The target is the mesothelin-like protein from Sinocyclocheilus.

Target sequence: MMNEVNKISRVKIKRSAETVCTAGQTLQAQVYSDMFPFAYDVPQFNACLSVQTLKDNLEAVTDRVYDRSYQRIILDKLNQAYPGGLSDQVLQVLGSASHVATPDDVRKWNVTKIDTLSSLMNQRKGDWDPEMVQLLVSKYLSVNGNTLGSNELNALGGTNLCALNTSVLNSITAASVE

Starting minibinder sequence: SPSEEERERRRRERELKRLLRKFKRLKEKLQRLKQRPPSPDNKKKIKETEEEIEELFKTLPKIARAL

Folding the sequences together gives this model.
Amino acid sequence: MMNEVNKISRVKIKRSAETVCTAGQTLQAQVYSDMFPFAYDVPQFNACLSVQTLKDNLEAVTDRVYDRSYQRIILDKLNQAYPGGLSDQVLQVLGSASHVATPDDVRKWNVTKIDTLSSLMNQRKGDWDPEMVQLLVSKYLSVNGNTLGSNELNALGGTNLCALNTSVLNSITAASVE
Amino acid sequence: SPSEEERERRRRERELKRLLRKFKRLKEKLQRLKQRPPSPDNKKKIKETEEEIEELFKTLPKIARAL
């Protein structure tokens, strides 16, 4: 009957959620405008902000964006820009976009430096779920030469130290035997 | 009337400017608070300031797009 043909046609024709940029390309001048990001609704923020403009102005963008949907778009574009995972350099300036990070996002991050741990903890003032703290510490410790010493404990802070559980401690013990 | 429409548009423009100034003040406050040493009081003020900024994100785009 015609209903099944119509269903197939609709699925094949309309997959794209992408909107064409009509609010004006987001260039550096637009990022620094008092109207940023308020001139863009969520689809236009996505359509008008290129990956390259985001990369070139990351800290400025994250300093000006406090809506969770916009922050999700920022993380998605960064994941597109860095398919091998976010580097220490990117993570240190991730800013407000860290508020919407999920465990799946964190699993992709390449946390190798103590300064990166410090920056991430400070971005959310220690308001990371215990699961995510364990992921961050585990990723840091997976790098040869990294240990959980006084500098690392200071970076995590007292509240986040309590998030370290037997599973994380067992990972540390296994790594240190090597 | 056109005169009433123009008065209403100017009213929305003034409200937009007021809220944009409030957003700028809140961001500056947040930056200063984040530079202070951690404390329970400081964390509370940061959270409250972030909540005020989030409320602006519910209102500002609606006004900006109406103009």

All structures and binding outcomes described here are computed predictions, not measurements.

The starting binder is our first reference, the best design so far. Mutating its F to Y at position 57 and R to N at position 65 gives a poorer predicted binder. On the binder's second helix, Y57 keeps the old ring's contacts with target P37, F38, V65, Y66 and D67, and adds hydrogen bonds to the target backbone. N65 loses the contact with target D41. Either that loss or the cost of burying a hydroxyl could be responsible.

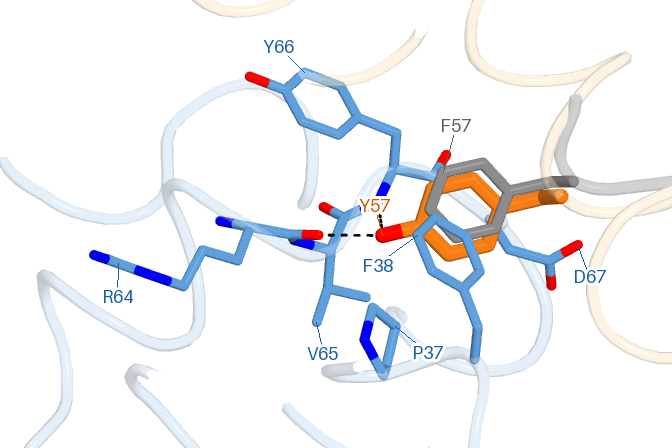
F to Y at position 57 beside target P37, F38 and R64 to D67, with the old side chain gray, the new one orange and target residues blue. Each close-up shows one of several predicted models, with close polar atoms joined by dashes; the description keeps to bonds found in a majority of the models.

With F to D at position 57 alone, predicted affinity is far lower. The binder can no longer be placed reliably on the target. A short, charged aspartate is probably a poor substitute for a ring that lies against target F38 and Y66.

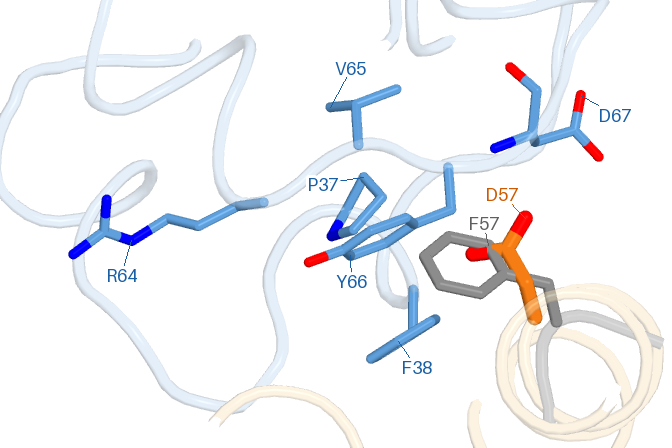
F to D at position 57, with target P37, F38 and R64 to D67.

Q to A at position 35, on the first helix, is predicted to stabilize the complex. Neither side chain consistently touches the target, so contacts do not explain the gain, although alanine's preference for helices may contribute. This design becomes the reference, and A35 is carried forward.

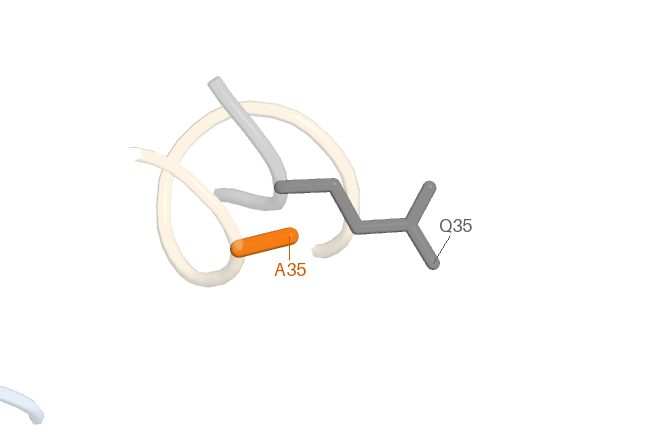
Q to A at position 35, with no target residue near enough to draw.

Combining K to Y at position 27 with L to E at position 60 makes a much poorer predicted binder, with no dependable binding arrangement. In the reference, binder K27 sits near the similarly charged target R64, and binder L60 rests against target F38. A charge beside that aromatic ring may be costly, but the bulky tyrosine could also be at fault.

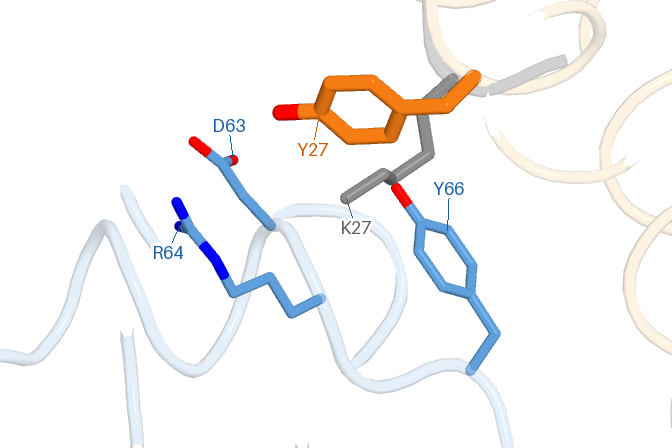
K to Y at position 27, overlaid on the earlier design's pose, with target D63, R64 and Y66.

Predicted affinity is about the same after E to K at position 52. This second-helix position makes no lasting target contact with either charge, which may explain its tolerance. Elsewhere, binder F57 gains a contact with target Y70 and binder F23 loses one with target R64. The reference keeps E52.

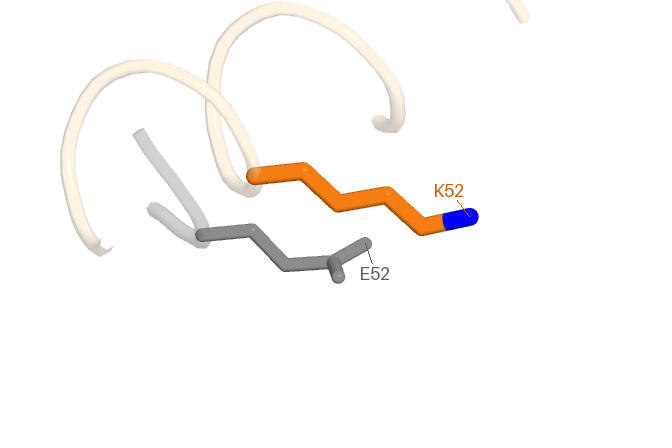
E to K at position 52, with no target residue within drawing distance.

The next design carries K to S at position 43 and F to N at position 57, and is predicted to destabilize the complex severely. Its placement becomes uncertain. The mutations remove both the lysine that forms a salt bridge with target D127 and the ring beside target F38 and Y66. The earlier aspartate result suggests that losing the ring could be enough.

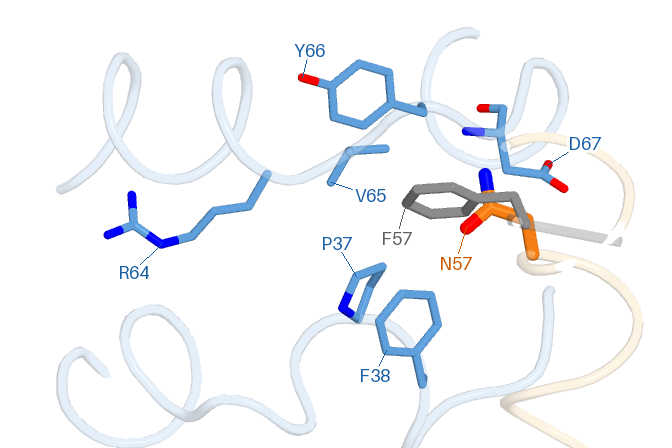
F to N at position 57, with target P37, F38 and R64 to D67.

E to D at position 50 lowers predicted affinity. Binder E50, on the second helix, lies against target K125 and hydrogen-bonds to its backbone, whereas D50 only grazes that residue. The charge is unchanged and the side chain is one carbon shorter, so reach appears to matter.

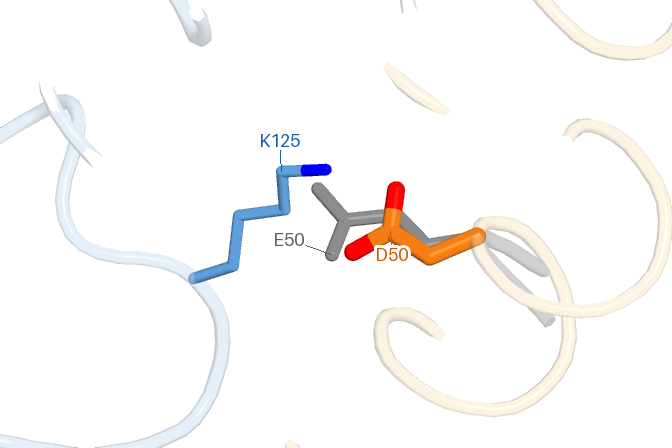
E to D at position 50 beside target K125, with the old binder overlaid on the new pose.

Together, F to Y at position 23 and R to M at position 65 yield a comparable predicted binder. Y23, on the first helix, keeps target F38, gives up Y66 and hydrogen-bonds to the backbone of R64. M65 still touches target D41 but loses A39 and Y40. The binder shifts and forms new hydrogen bonds elsewhere, perhaps offsetting these losses. Neither mutation is kept.

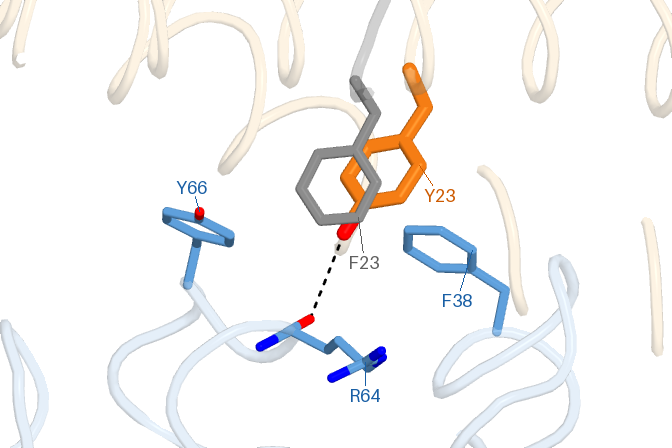
F to Y at position 23, with target F38, R64 and Y66.

K to R at position 34 with P to H at position 61 gives a better predicted binder. On the first helix, K34 touches only target Q123, while R34 also reaches G95 and hydrogen-bonds to S96 and the Q123 backbone. On the second, H61 retains proline's contact with target F38 and adds hydrogen bonds to Y70 and the Y40 backbone. Binder K27 also gains a salt bridge with target D63. Both new side chains offer extra hydrogen-bonding groups, so either or both may help. This design becomes the reference, carrying R34, A35 and H61.

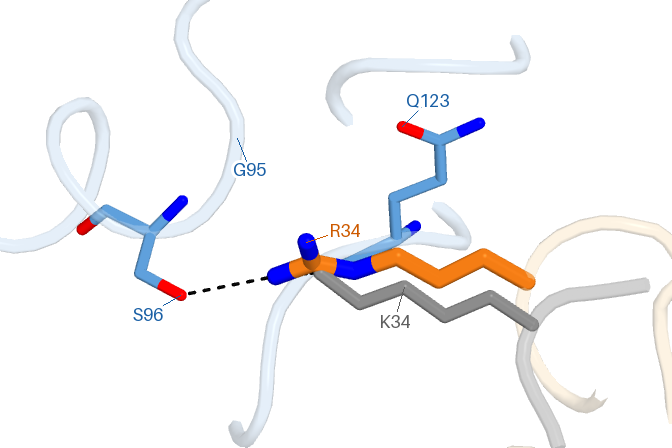
K to R at position 34, with target G95, S96 and Q123.

Pairing K to F at position 47 with E to M at position 50 leaves predicted affinity essentially unchanged. Both positions still contact target K125, and F47 adds target G126. M50 touches target S96 without glutamate's hydrogen bond and loses H99. A long neutral side chain thus seems acceptable at position 50, at least alongside F47. The reference stands.

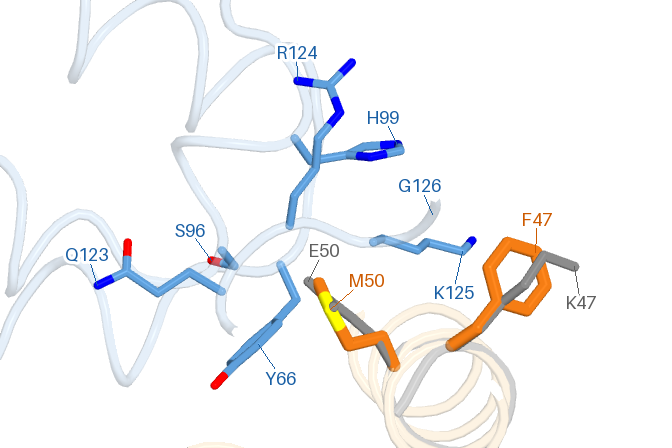
E to M at position 50 and K to F at position 47, with target residues including S96, H99, K125 and G126.

K to R at position 44 is predicted neither to stabilize nor to destabilize the complex appreciably. This second-helix mutation preserves the charge, and neither residue steadily engages the target. Binder contacts with target N122 and N160 disappear at little apparent cost. The reference retains K44.

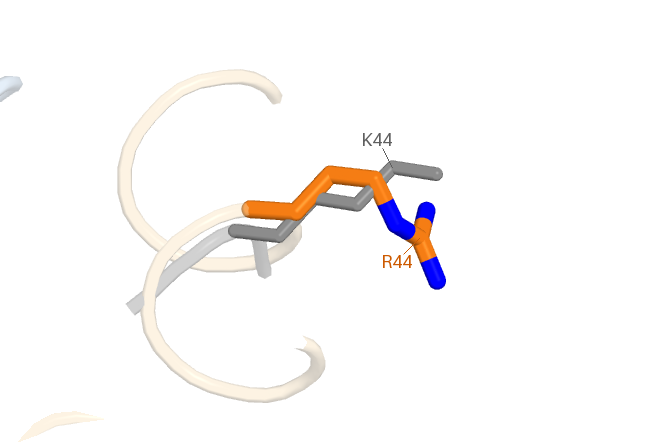
K to R at position 44, with no target residue close enough to show.

A design with F to R at position 57 is a far poorer predicted binder, and its position on the target is unresolved. Arginine is large, yet it fares like aspartate. The patch around target P37, F38, V65 and Y66 seems to need a nonpolar ring, and size alone does not suffice.

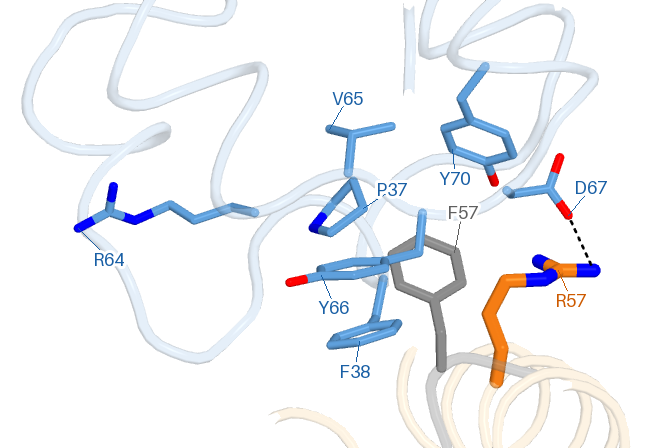
F to R at position 57, with target residues including P37, F38, Y66 and Y70.

Predicted affinity is much lower with F to M at position 23 and A to I at position 64. M23 loses the ring's contacts with target F38 and Y66. I64, near the end of the second helix, keeps target F38 and adds M35, while binder R34 loses its hydrogen bond to target S96. The missing ring, crowding by isoleucine, or both may be responsible.

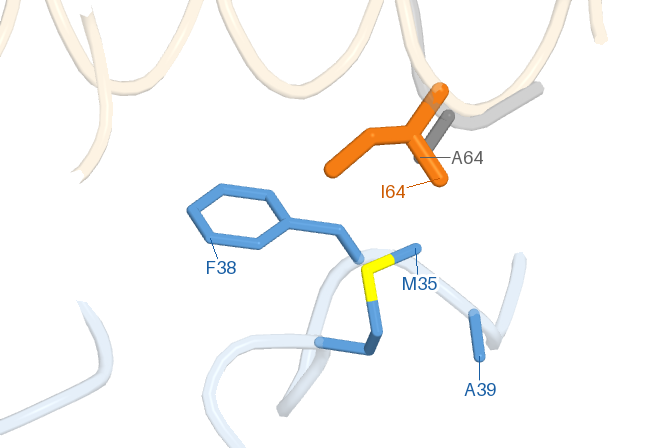
A to I at position 64, with target M35, F38 and A39.

L to E at position 20, on the first helix, is predicted to destabilize the complex greatly. Leucine touches target D34 and F38. Glutamate loses F38 and brings its negative charge close to that of D34, and binder H61 also stops packing against F38. Repulsion and lost hydrophobic contact probably act together.

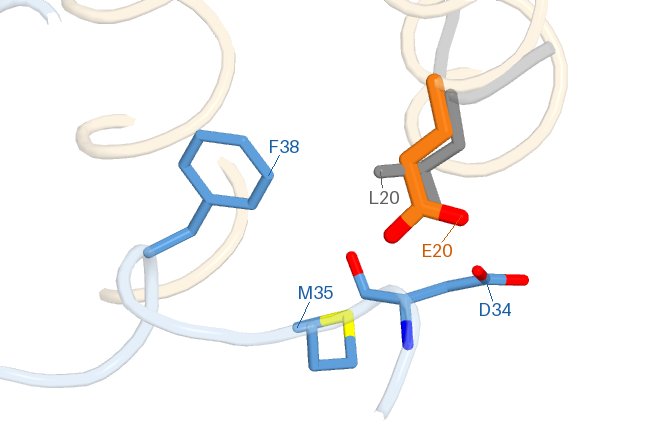
L to E at position 20, with target D34, M35 and F38.

R to E at position 34 produces a poorer predicted binder. Arginine's contacts with target G95, S96 and Q123 give way to a glancing touch on K125. Glutamate is shorter and lacks arginine's hydrogen-bond donors, which likely leaves it unable to sustain this network.

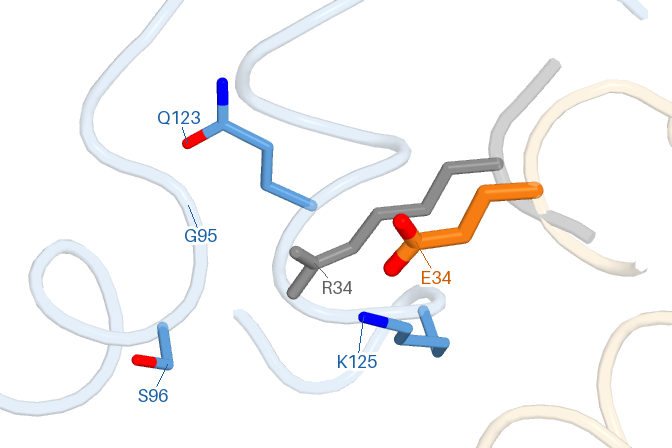
R to E at position 34, with target G95, S96, Q123 and K125.

When E to Q at position 54 accompanies A to F at position 64, predicted affinity is far lower. Q54 loses the salt bridge with target K125 and merely brushes Y66. F64 adds target M35, as isoleucine does, and again the binder loses its K27 contact with target D63 and its R34 hydrogen bond to target S96. Bulk at position 64 may disturb the wider fit, though neither design isolates it.

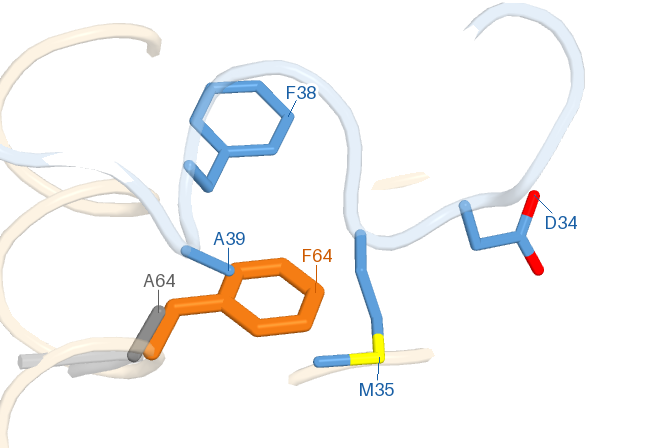
A to F at position 64, with target D34, M35, F38 and A39.

E to K at position 50 is predicted to destabilize the complex. Lysine trades glutamate's contacts with target S96, H99 and K125 for a salt bridge with D127. The binder shifts, and its R34 no longer hydrogen-bonds to target S96. A positive charge may sit poorly beside target K125, and the new bridge apparently does not compensate.

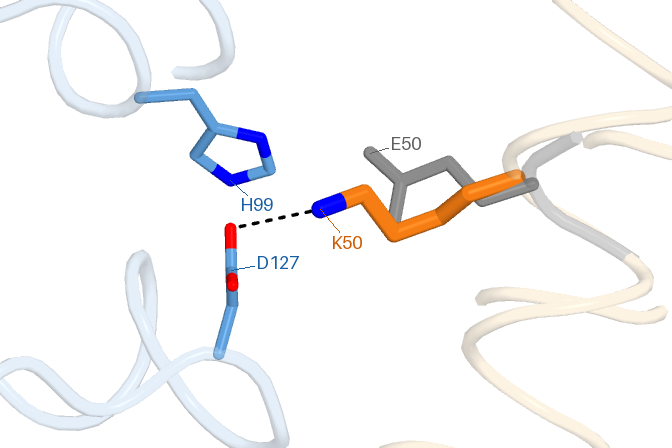
E to K at position 50 with target H99 and D127, the old binder overlaid on the new pose.

The best design overall combines K to R at position 34, Q to A at position 35 and P to H at position 61. It is a far better predicted binder than the start, with a confidently modelled interface.

Final sequence: SPSEEERERRRRERELKRLLRKFKRLKEKLQRLRARPPSPDNKKKIKETEEEIEELFKTLHKIARAL

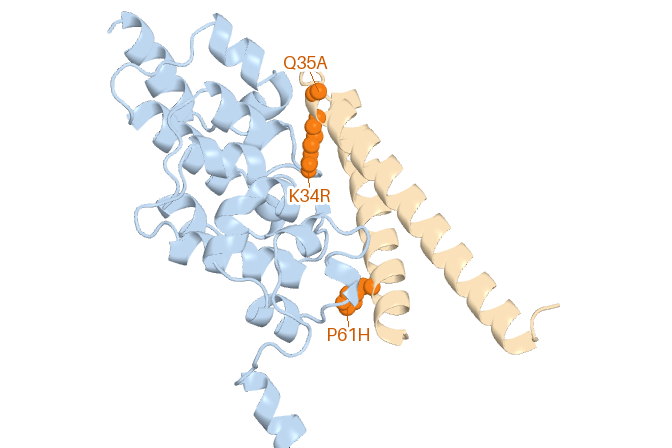
The whole final complex, with the target pale blue, the binder pale orange and the side chains that differ from the start as orange spheres.

The predictions favor a binder that covers target F38 and Y66 with nonpolar side chains. Binder F57 and L20 have the clearest support, joined by F23, I53 and L60. Around this core, they favor polar groups that reach their partners: binder R34 to target S96 and Q123, binder H61 to target Y40 and Y70, and binder E50 and E54 to target K125. Binder K27, K43 and R65 form salt bridges with target D63, D127 and D41, respectively, though their separate value is untested. Alanine is favored at position 35 without any steady contact.

In the binder, the predictions argue against a charge at position 57, an acidic residue at 20 or 34, and a shortened or positive side chain at 50. Paired mutations also suggest keeping position 60 nonpolar and position 64 small.